# Mutational analysis of a minibinder designed against HPr

The target is the phosphocarrier protein HPr from Psittacicella, a component of the bacterial sugar phosphotransferase system.

Target sequence: MTVSKDLIITAPHGIHMRPATAFAKAAKEFESKVTITAAGETVSAKSPVKIISLNLAKDTAITLTCDGADEEKALETLSALINTLE

Starting binder, 71 residues: DPQIDSFRNLPAVREFASMLVEEARESKASPRDRRRMLRFAERALRAAENGDPRAAFRYAMGYLGVLLANQ

Computed backbone of the complex, before any changes:
Amino acid sequence: MTVSKDLIITAPHGIHMRPATAFAKAAKEFESKVTITAAGETVSAKSPVKIISLNLAKDTAITLTCDGADEEKALETLSALINTLE
Amino acid sequence: DPQIDSFRNLPAVREFASMLVEEARESKASPRDRRRMLRFAERALRAAENGDPRAAFRYAMGYLGVLLANQ
């Protein structure tokens, strides 16, 4: 089973090393596989370096996808988190 | 560059590098590529610990290069 949510990055400086690390750390607390898709590229959100490779600037559209036993909790928590990591 | 701006926060750079070491150890890449990834990640961590966050970031980019080239 898989759940997804479409989001816009609102962080003024985008998702660079510090927010990418914080997000990946939070994602690793969930059993679910967590991925971010931007511009047709999909990466594990549990890898801060892969998140950085997406170059998620302010106003970038992404899809956050969670697949696993705790997928709904993961999606709820992580979608609320990503735009607070300025 | 927002990625460079983060180097003023050495604890954050160390945490980032530590997560690369974990990622390399958990990797399903070939043993050879895992060793290369681990080498880059450990060098990134040592650079962060030595107060050289720009070097840490450069090693992290080398790590990413192995990761992306892994077939």

The site is mostly helical. Target M17, P48, V49 and I52 form a nonpolar patch, bordered by polar residues including H16, T21 and S47 and the lysines K25, K28 and K50. The starting binder, which serves as the first lead, meets this surface with helices 2 and 4. All structures and binding outcomes here are computed, and none comes from an assay.

## 1. L to F at position 64

Binder L64, in helix 4, rests against target V49 and S53. For the mutant carrying F here, predicted association is strongly disfavored relative to the starting design. No reliable binding pose emerges, possibly because the rigid ring does not fit the space that leucine occupies. L64 is retained.

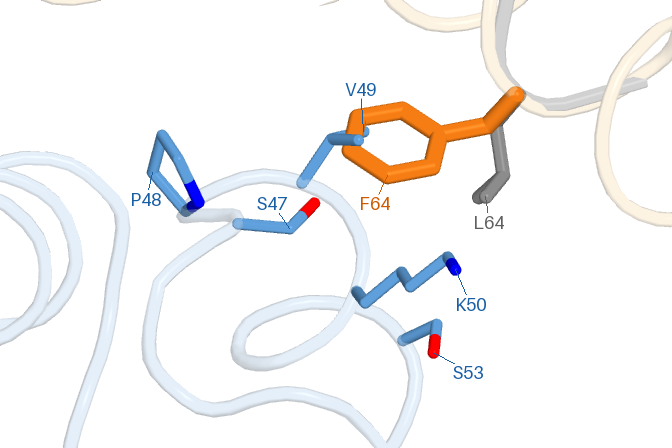
L to F at position 64, laid onto the earlier pose, with the old side chain gray, the new one orange and target S47, P48, V49, K50 and S53 blue. These views use one predicted model apiece and draw its polar contacts as dashes; the text goes by what most predictions agree on, which may be fewer bonds.

## 2. F to Y at position 16

Binder F16, in helix 2, contacts target M17, T21, P48 and I52. When Y is introduced, predicted binding improves. Y16 exchanges target T21 for V49 and keeps the other contacts, while binder S6 gains target H16 and binder F7 and A12 gain target M17. The added hydroxyl may shift the ring and settle neighboring residues against the target. This mutant becomes the current lead.

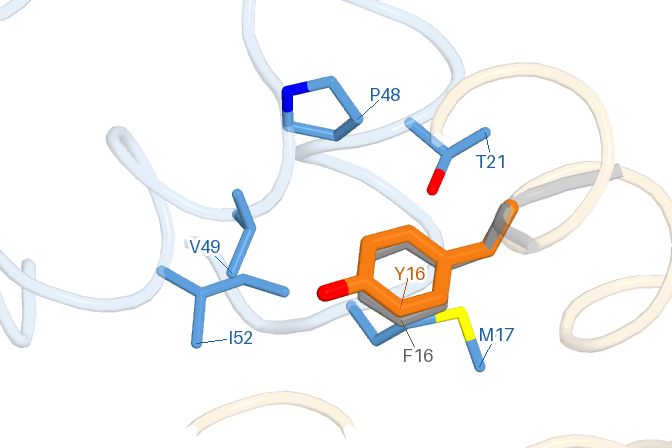
F to Y at position 16, with target M17, T21, P48, V49 and I52.

## 3. L to D at position 67 and L to A at position 68

In helix 4, binder L67 lies against target K50, which binder L68 only grazes. Swapped into the current lead, D67 and A68 severely impair predicted binding. The complex has no dependable pose. Loss of nonpolar surface may outweigh any attraction between aspartate and lysine, although the two effects cannot be separated. Neither mutation is kept.

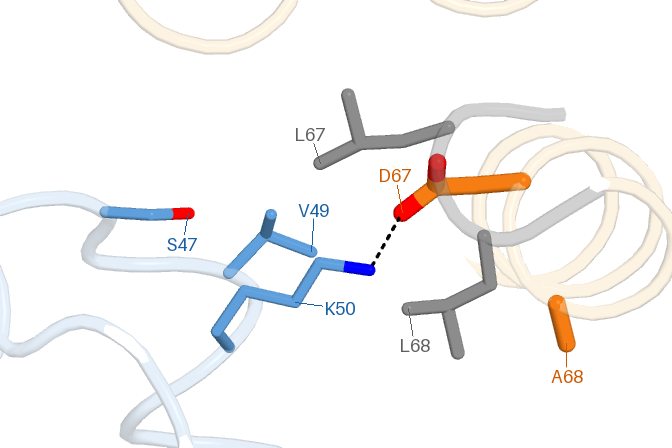
L to D at position 67 and L to A at position 68, with target S47, V49 and K50.

## 4. V to S at position 13

Binder V13, in helix 2, makes only marginal contact with target M17. With S here, modelled association is strongly disfavored relative to the current lead, and the binder cannot be placed reliably. So small a contact hardly explains the loss; valine may instead support the binder's own packing. V13 stays.

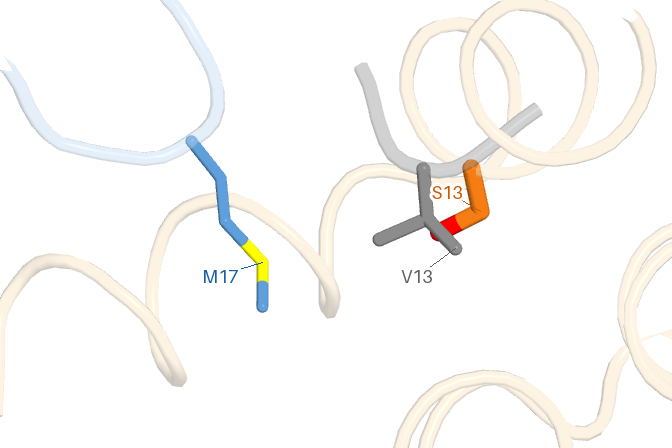
V to S at position 13, with target M17.

## 5. L to N at position 67

This mutation replaces binder L67, which lies against target K50, and leaves binder L68 intact. When N is introduced, predicted binding declines sharply. Again no convincing pose is found. A short polar side chain probably cannot replace leucine along the hydrocarbon portion of the lysine. The current lead is unchanged.

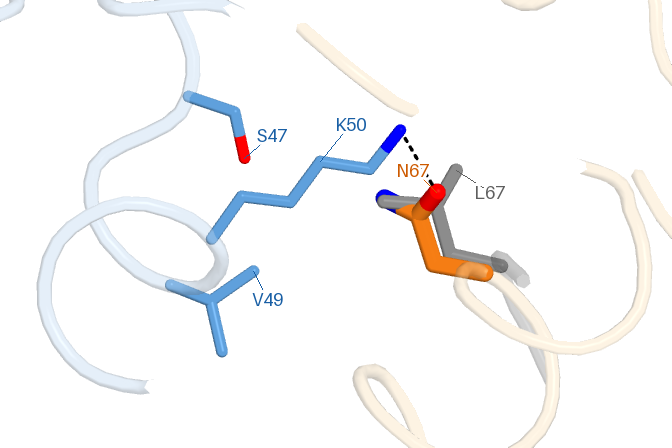
L to N at position 67, with target S47, V49 and K50.

## 6. A to R at position 12 and A to E at position 60

Binder A12, in helix 2, sits against target M17 and R18, and binder A60, in helix 4, brushes target V49. Together, the mutations greatly impair computed binding and leave the pose unresolved. Arginine may be repelled by target R18, or glutamate may be costly to bury near target V49. Both are discarded.

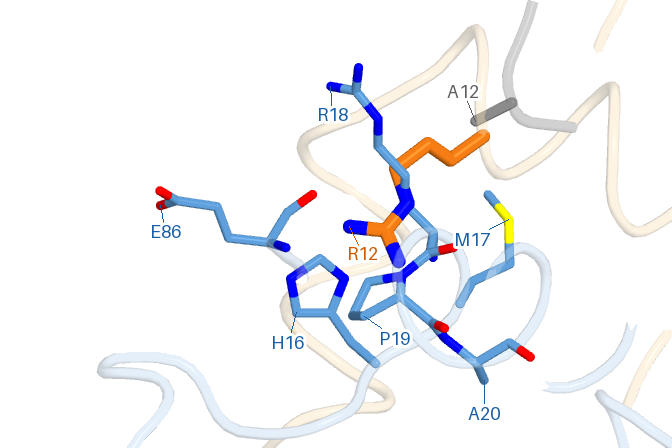
A to R at position 12, laid onto the earlier pose, with nearby target residues including H16, M17 and R18.

## 7. Q to E at position 71

Binder Q71, in the terminal loop, has no persistent target contact. For the binder carrying E here, predicted association is favored over the current lead. E71 forms a salt bridge with target K50. The carboxylate plausibly complements the charged tip of a lysine that binder L67 already contacts. The mutation is carried forward.

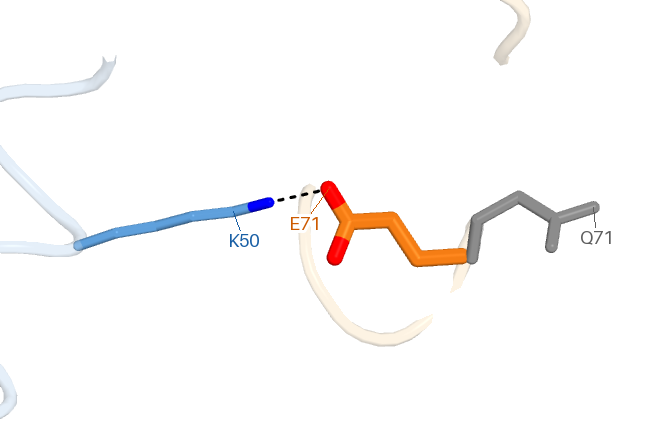
Q to E at position 71, with target K50.

## 8. A to V at position 41

Binder A41 lies in helix 3, away from the target. When V is introduced, modelled binding improves. V41 makes no lasting target contact either. Binder E23 and L64 lose packing against target S47 and K50, respectively, and binder E26 loses a salt bridge to target K28. These changes do not explain the gain, which might arise within the binder's fold. The mutant becomes the current lead.

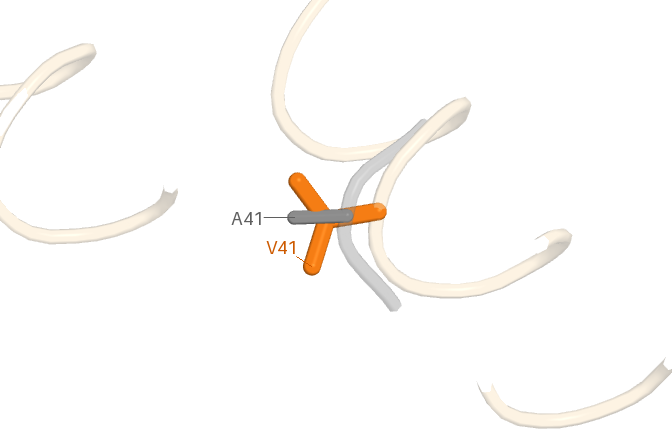
A to V at position 41, with no target residue near enough to draw.

## 9. A to L at position 12

Binder A12 contacts target M17 and R18. Swapped into the current lead, L impairs predicted binding. L12 touches the same residues, but binder S6 trades packing for a hydrogen bond at target H16, and binder M19 loses target K28. The extra bulk may displace the helix, consistent with the result for the double mutant containing R12. A12 is retained.

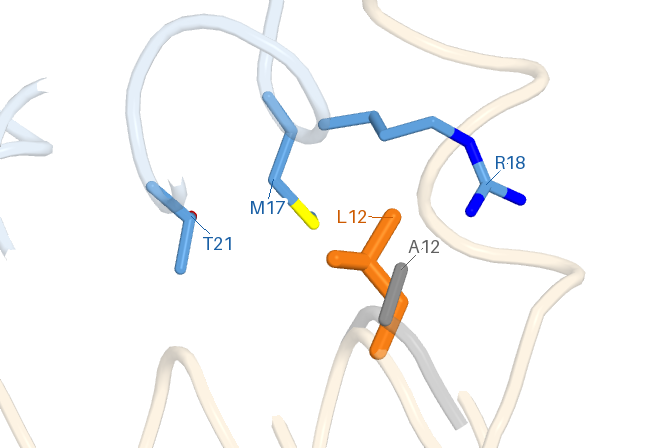
A to L at position 12, with target M17, R18 and T21.

## 10. E to L at position 23

Binder E23, in helix 2, hydrogen bonds to target S47. For the mutant carrying L, computed association is heavily disfavored relative to the current lead. The binder adopts a different pose, with L23 against target K25 and K28. The leucine side chain cannot accept a hydrogen bond, suggesting that the original bond helps orient the binder. E23 stays.

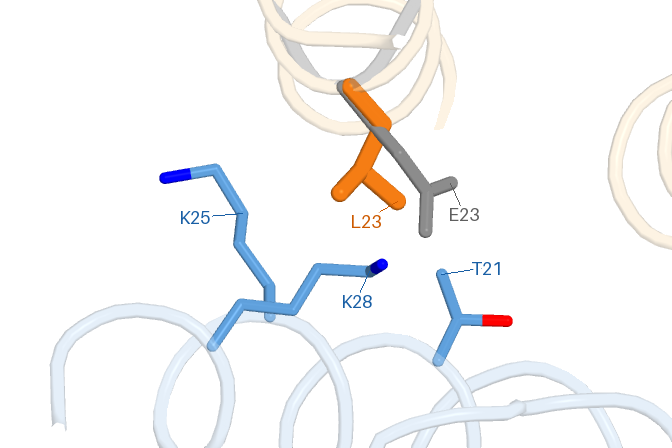
E to L at position 23, with the old binder laid onto the new pose beside target T21, K25 and K28.

## 11. M to E at position 19

Binder M19, in helix 2, spans target A24, K25, K28 and P48. When E is introduced, predicted binding holds steady. E19 still lies against target K25 and forms a salt bridge with K28, but loses A24 and P48. The charge pairing appears to offset the lost packing. The current lead keeps M19.

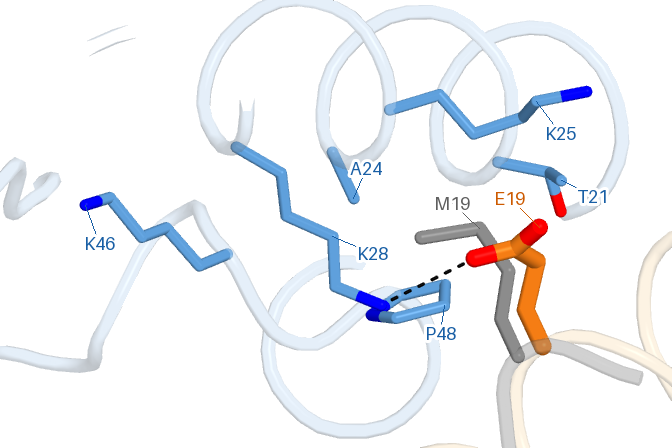
M to E at position 19, with target T21, A24, K25, K28, K46 and P48.

## 12. E to F at position 22

Binder E22, in helix 2, just reaches target K28. Placed in the current lead, F weakens modelled binding. F22 finds no stable target partner, although binder E23 regains packing against target S47. The mutation probably exposes a nonpolar ring while removing a helpful charge near the target's lysines. It is not adopted.

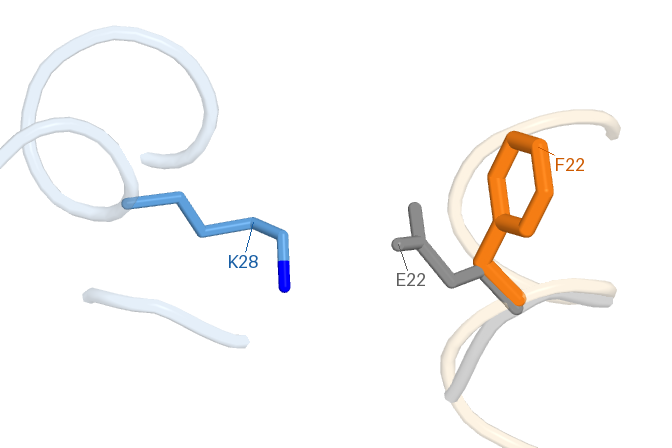
E to F at position 22, with target K28.

## 13. S to Y at position 6

Binder S6, in helix 1, contacts target H16 and M17 and hydrogen bonds to the M17 backbone. With Y here, predicted association is strongly disfavored relative to the current lead. No trustworthy pose results. The helix likely passes too close to the target to accommodate a large ring. The mutant is set aside.

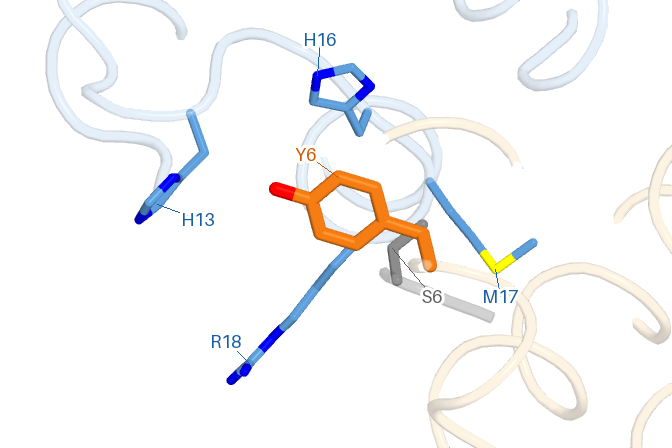
S to Y at position 6, with target H13, H16, M17 and R18.

## 14. S to G at position 6 and Y to F at position 16

Binder S6 contacts target H16 and M17, while binder Y16 covers target M17, P48, V49 and I52. When both mutations are introduced, predicted binding improves.

G6 only skims its former partners and lacks the hydrogen bond, whereas F16 keeps the contacts of tyrosine. Binder F7 gains target I52, binder L20 gains target P48, and binder E26 again pairs with target K28, though binder Q3 loses target H16. Glycine may permit a closer approach, but neither mutation is tested alone in this background. Both enter the current lead.

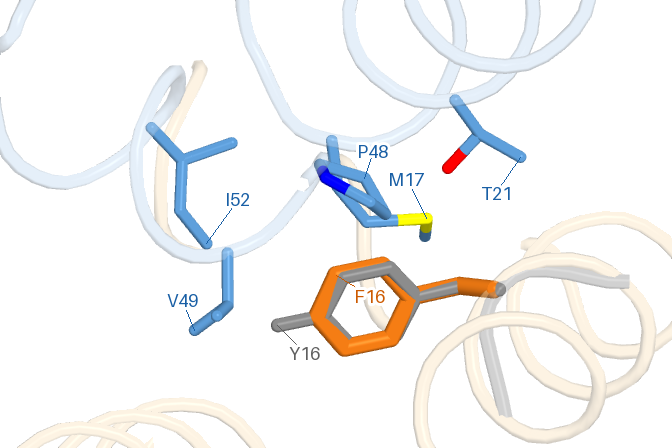
Y to F at position 16, with target M17, T21, P48, V49 and I52.

## 15. R to K at position 34

Binder R34, in helix 3, has no consistent contact with the target. Swapped into the current lead, K does not appreciably alter computed binding. K34 also stays clear of the interface, where an exchange that preserves charge would be expected to matter little. R34 is retained.

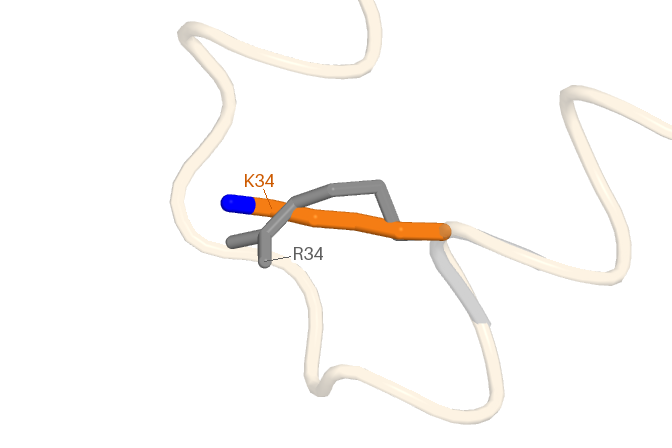
R to K at position 34, with no target residue near enough to draw.

## 16. Q to K at position 3 and L to I at position 67

Binder Q3, in helix 1, hydrogen bonds to the backbone of target I52, and binder L67 lies against target K50. For the double mutant, predicted association is disfavored relative to the current lead.

K3 merely brushes target H16 and N55, as I67 does target V49 and K50. Binder P2, F7 and L20 lose target H13, I52 and V49, respectively. The missing hydrogen bond, the different branching of isoleucine, or both could be responsible. Neither mutation is kept.

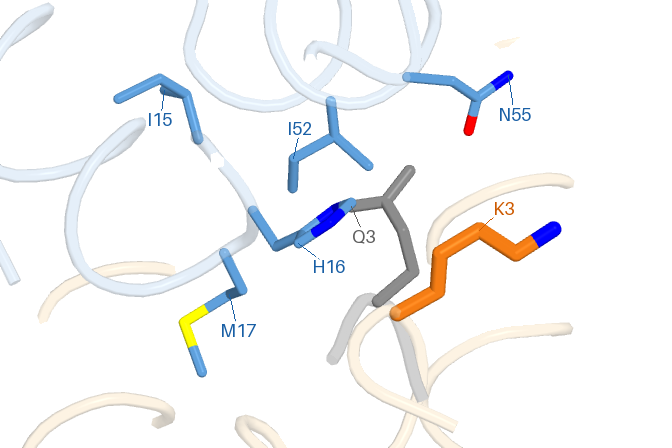
Q to K at position 3, with target I15, H16, M17, I52 and N55.

## 17. F to S at position 16

Binder F16 covers target M17, P48, V49 and I52. When S is introduced, modelled binding declines steeply. S16 reaches only target M17 and T21, and binder F7, A12 and M19 lose target I52, M17 and T21, respectively. Serine probably leaves a gap over the nonpolar patch that either aromatic ring fills. F16 stays.

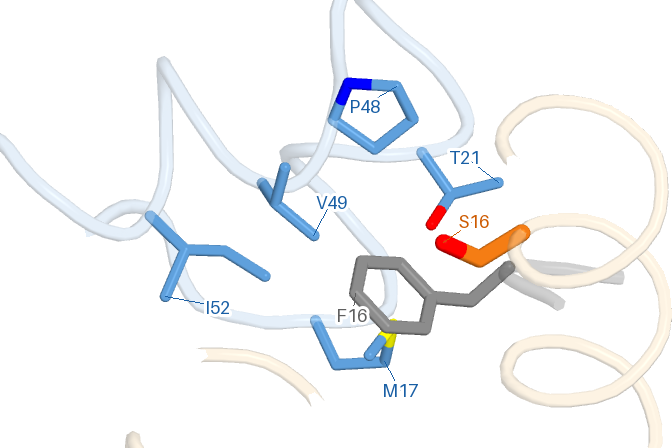
F to S at position 16, with target M17, T21, P48, V49 and I52.

## 18. L to Y at position 67

Binder L67 rests against target K50. Swapped into the current lead, Y greatly impairs predicted binding. Y67 keeps that contact, and binder L64 and L68 gain target S53 and K50, respectively. However, binder F7 loses target I52, binder F16 loses target V49, and the hydrogen bond from binder Q3 moves from target I52 to N55. The larger ring may tilt the binder off the nonpolar patch. L67 is retained.

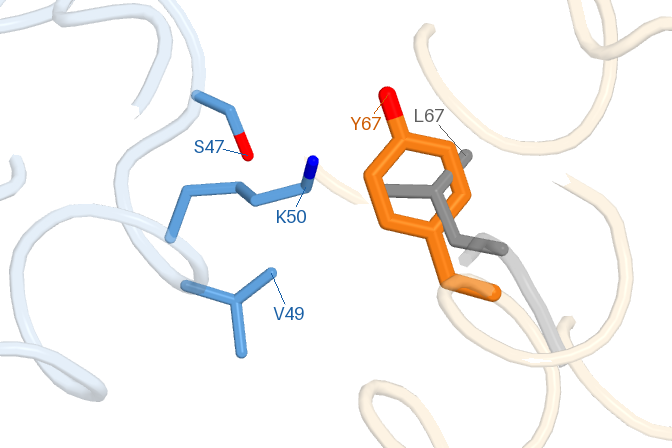
L to Y at position 67, with target S47, V49 and K50.

## Final design and interface preferences

The best design is mutant 14, whose predicted binding is far better than that of the starting binder. It carries S to G at position 6, A to V at position 41 and Q to E at position 71, with position 16 returned to F. Its interface is modelled with confidence.

Final sequence: DPQIDGFRNLPAVREFASMLVEEARESKASPRDRRRMLRFVERALRAAENGDPRAAFRYAMGYLGVLLANE

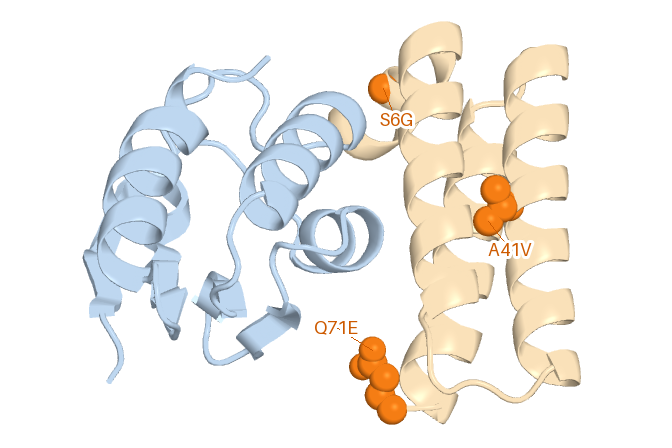
The final complex, with the target pale blue, the binder pale orange and side chains that differ from the start as orange spheres.

The predictions favor an aromatic residue at binder position 16, over target M17, P48, V49 and I52. Both F and Y serve, and the preference may depend on nearby residues. Binder F7, V13, L20, F57, M61, Y63 and L64 complete this nonpolar cover. Fit appears to matter as much as hydrophobicity: leucine is preferred at positions 64 and 67, and small residues at positions 6 and 12, beside target H16 to R18. Valine at position 41 is favored for reasons the interface does not reveal.

At the rim, the predictions favor polar and acidic partners. Binder E23 hydrogen bonds to target S47 and binder E71 pairs with target K50, each supported by a single mutation. Binder E15 and E26 pair with target K25 and K28, and binder Q3 bonds to the target I52 backbone, although these are not tested individually. Position 19 accepts either M or E.

The predictions argue against added bulk at binder positions 6, 12, 64 and 67, against small polar residues at positions 13, 16 and 67, and against nonpolar replacements for E22 and E23.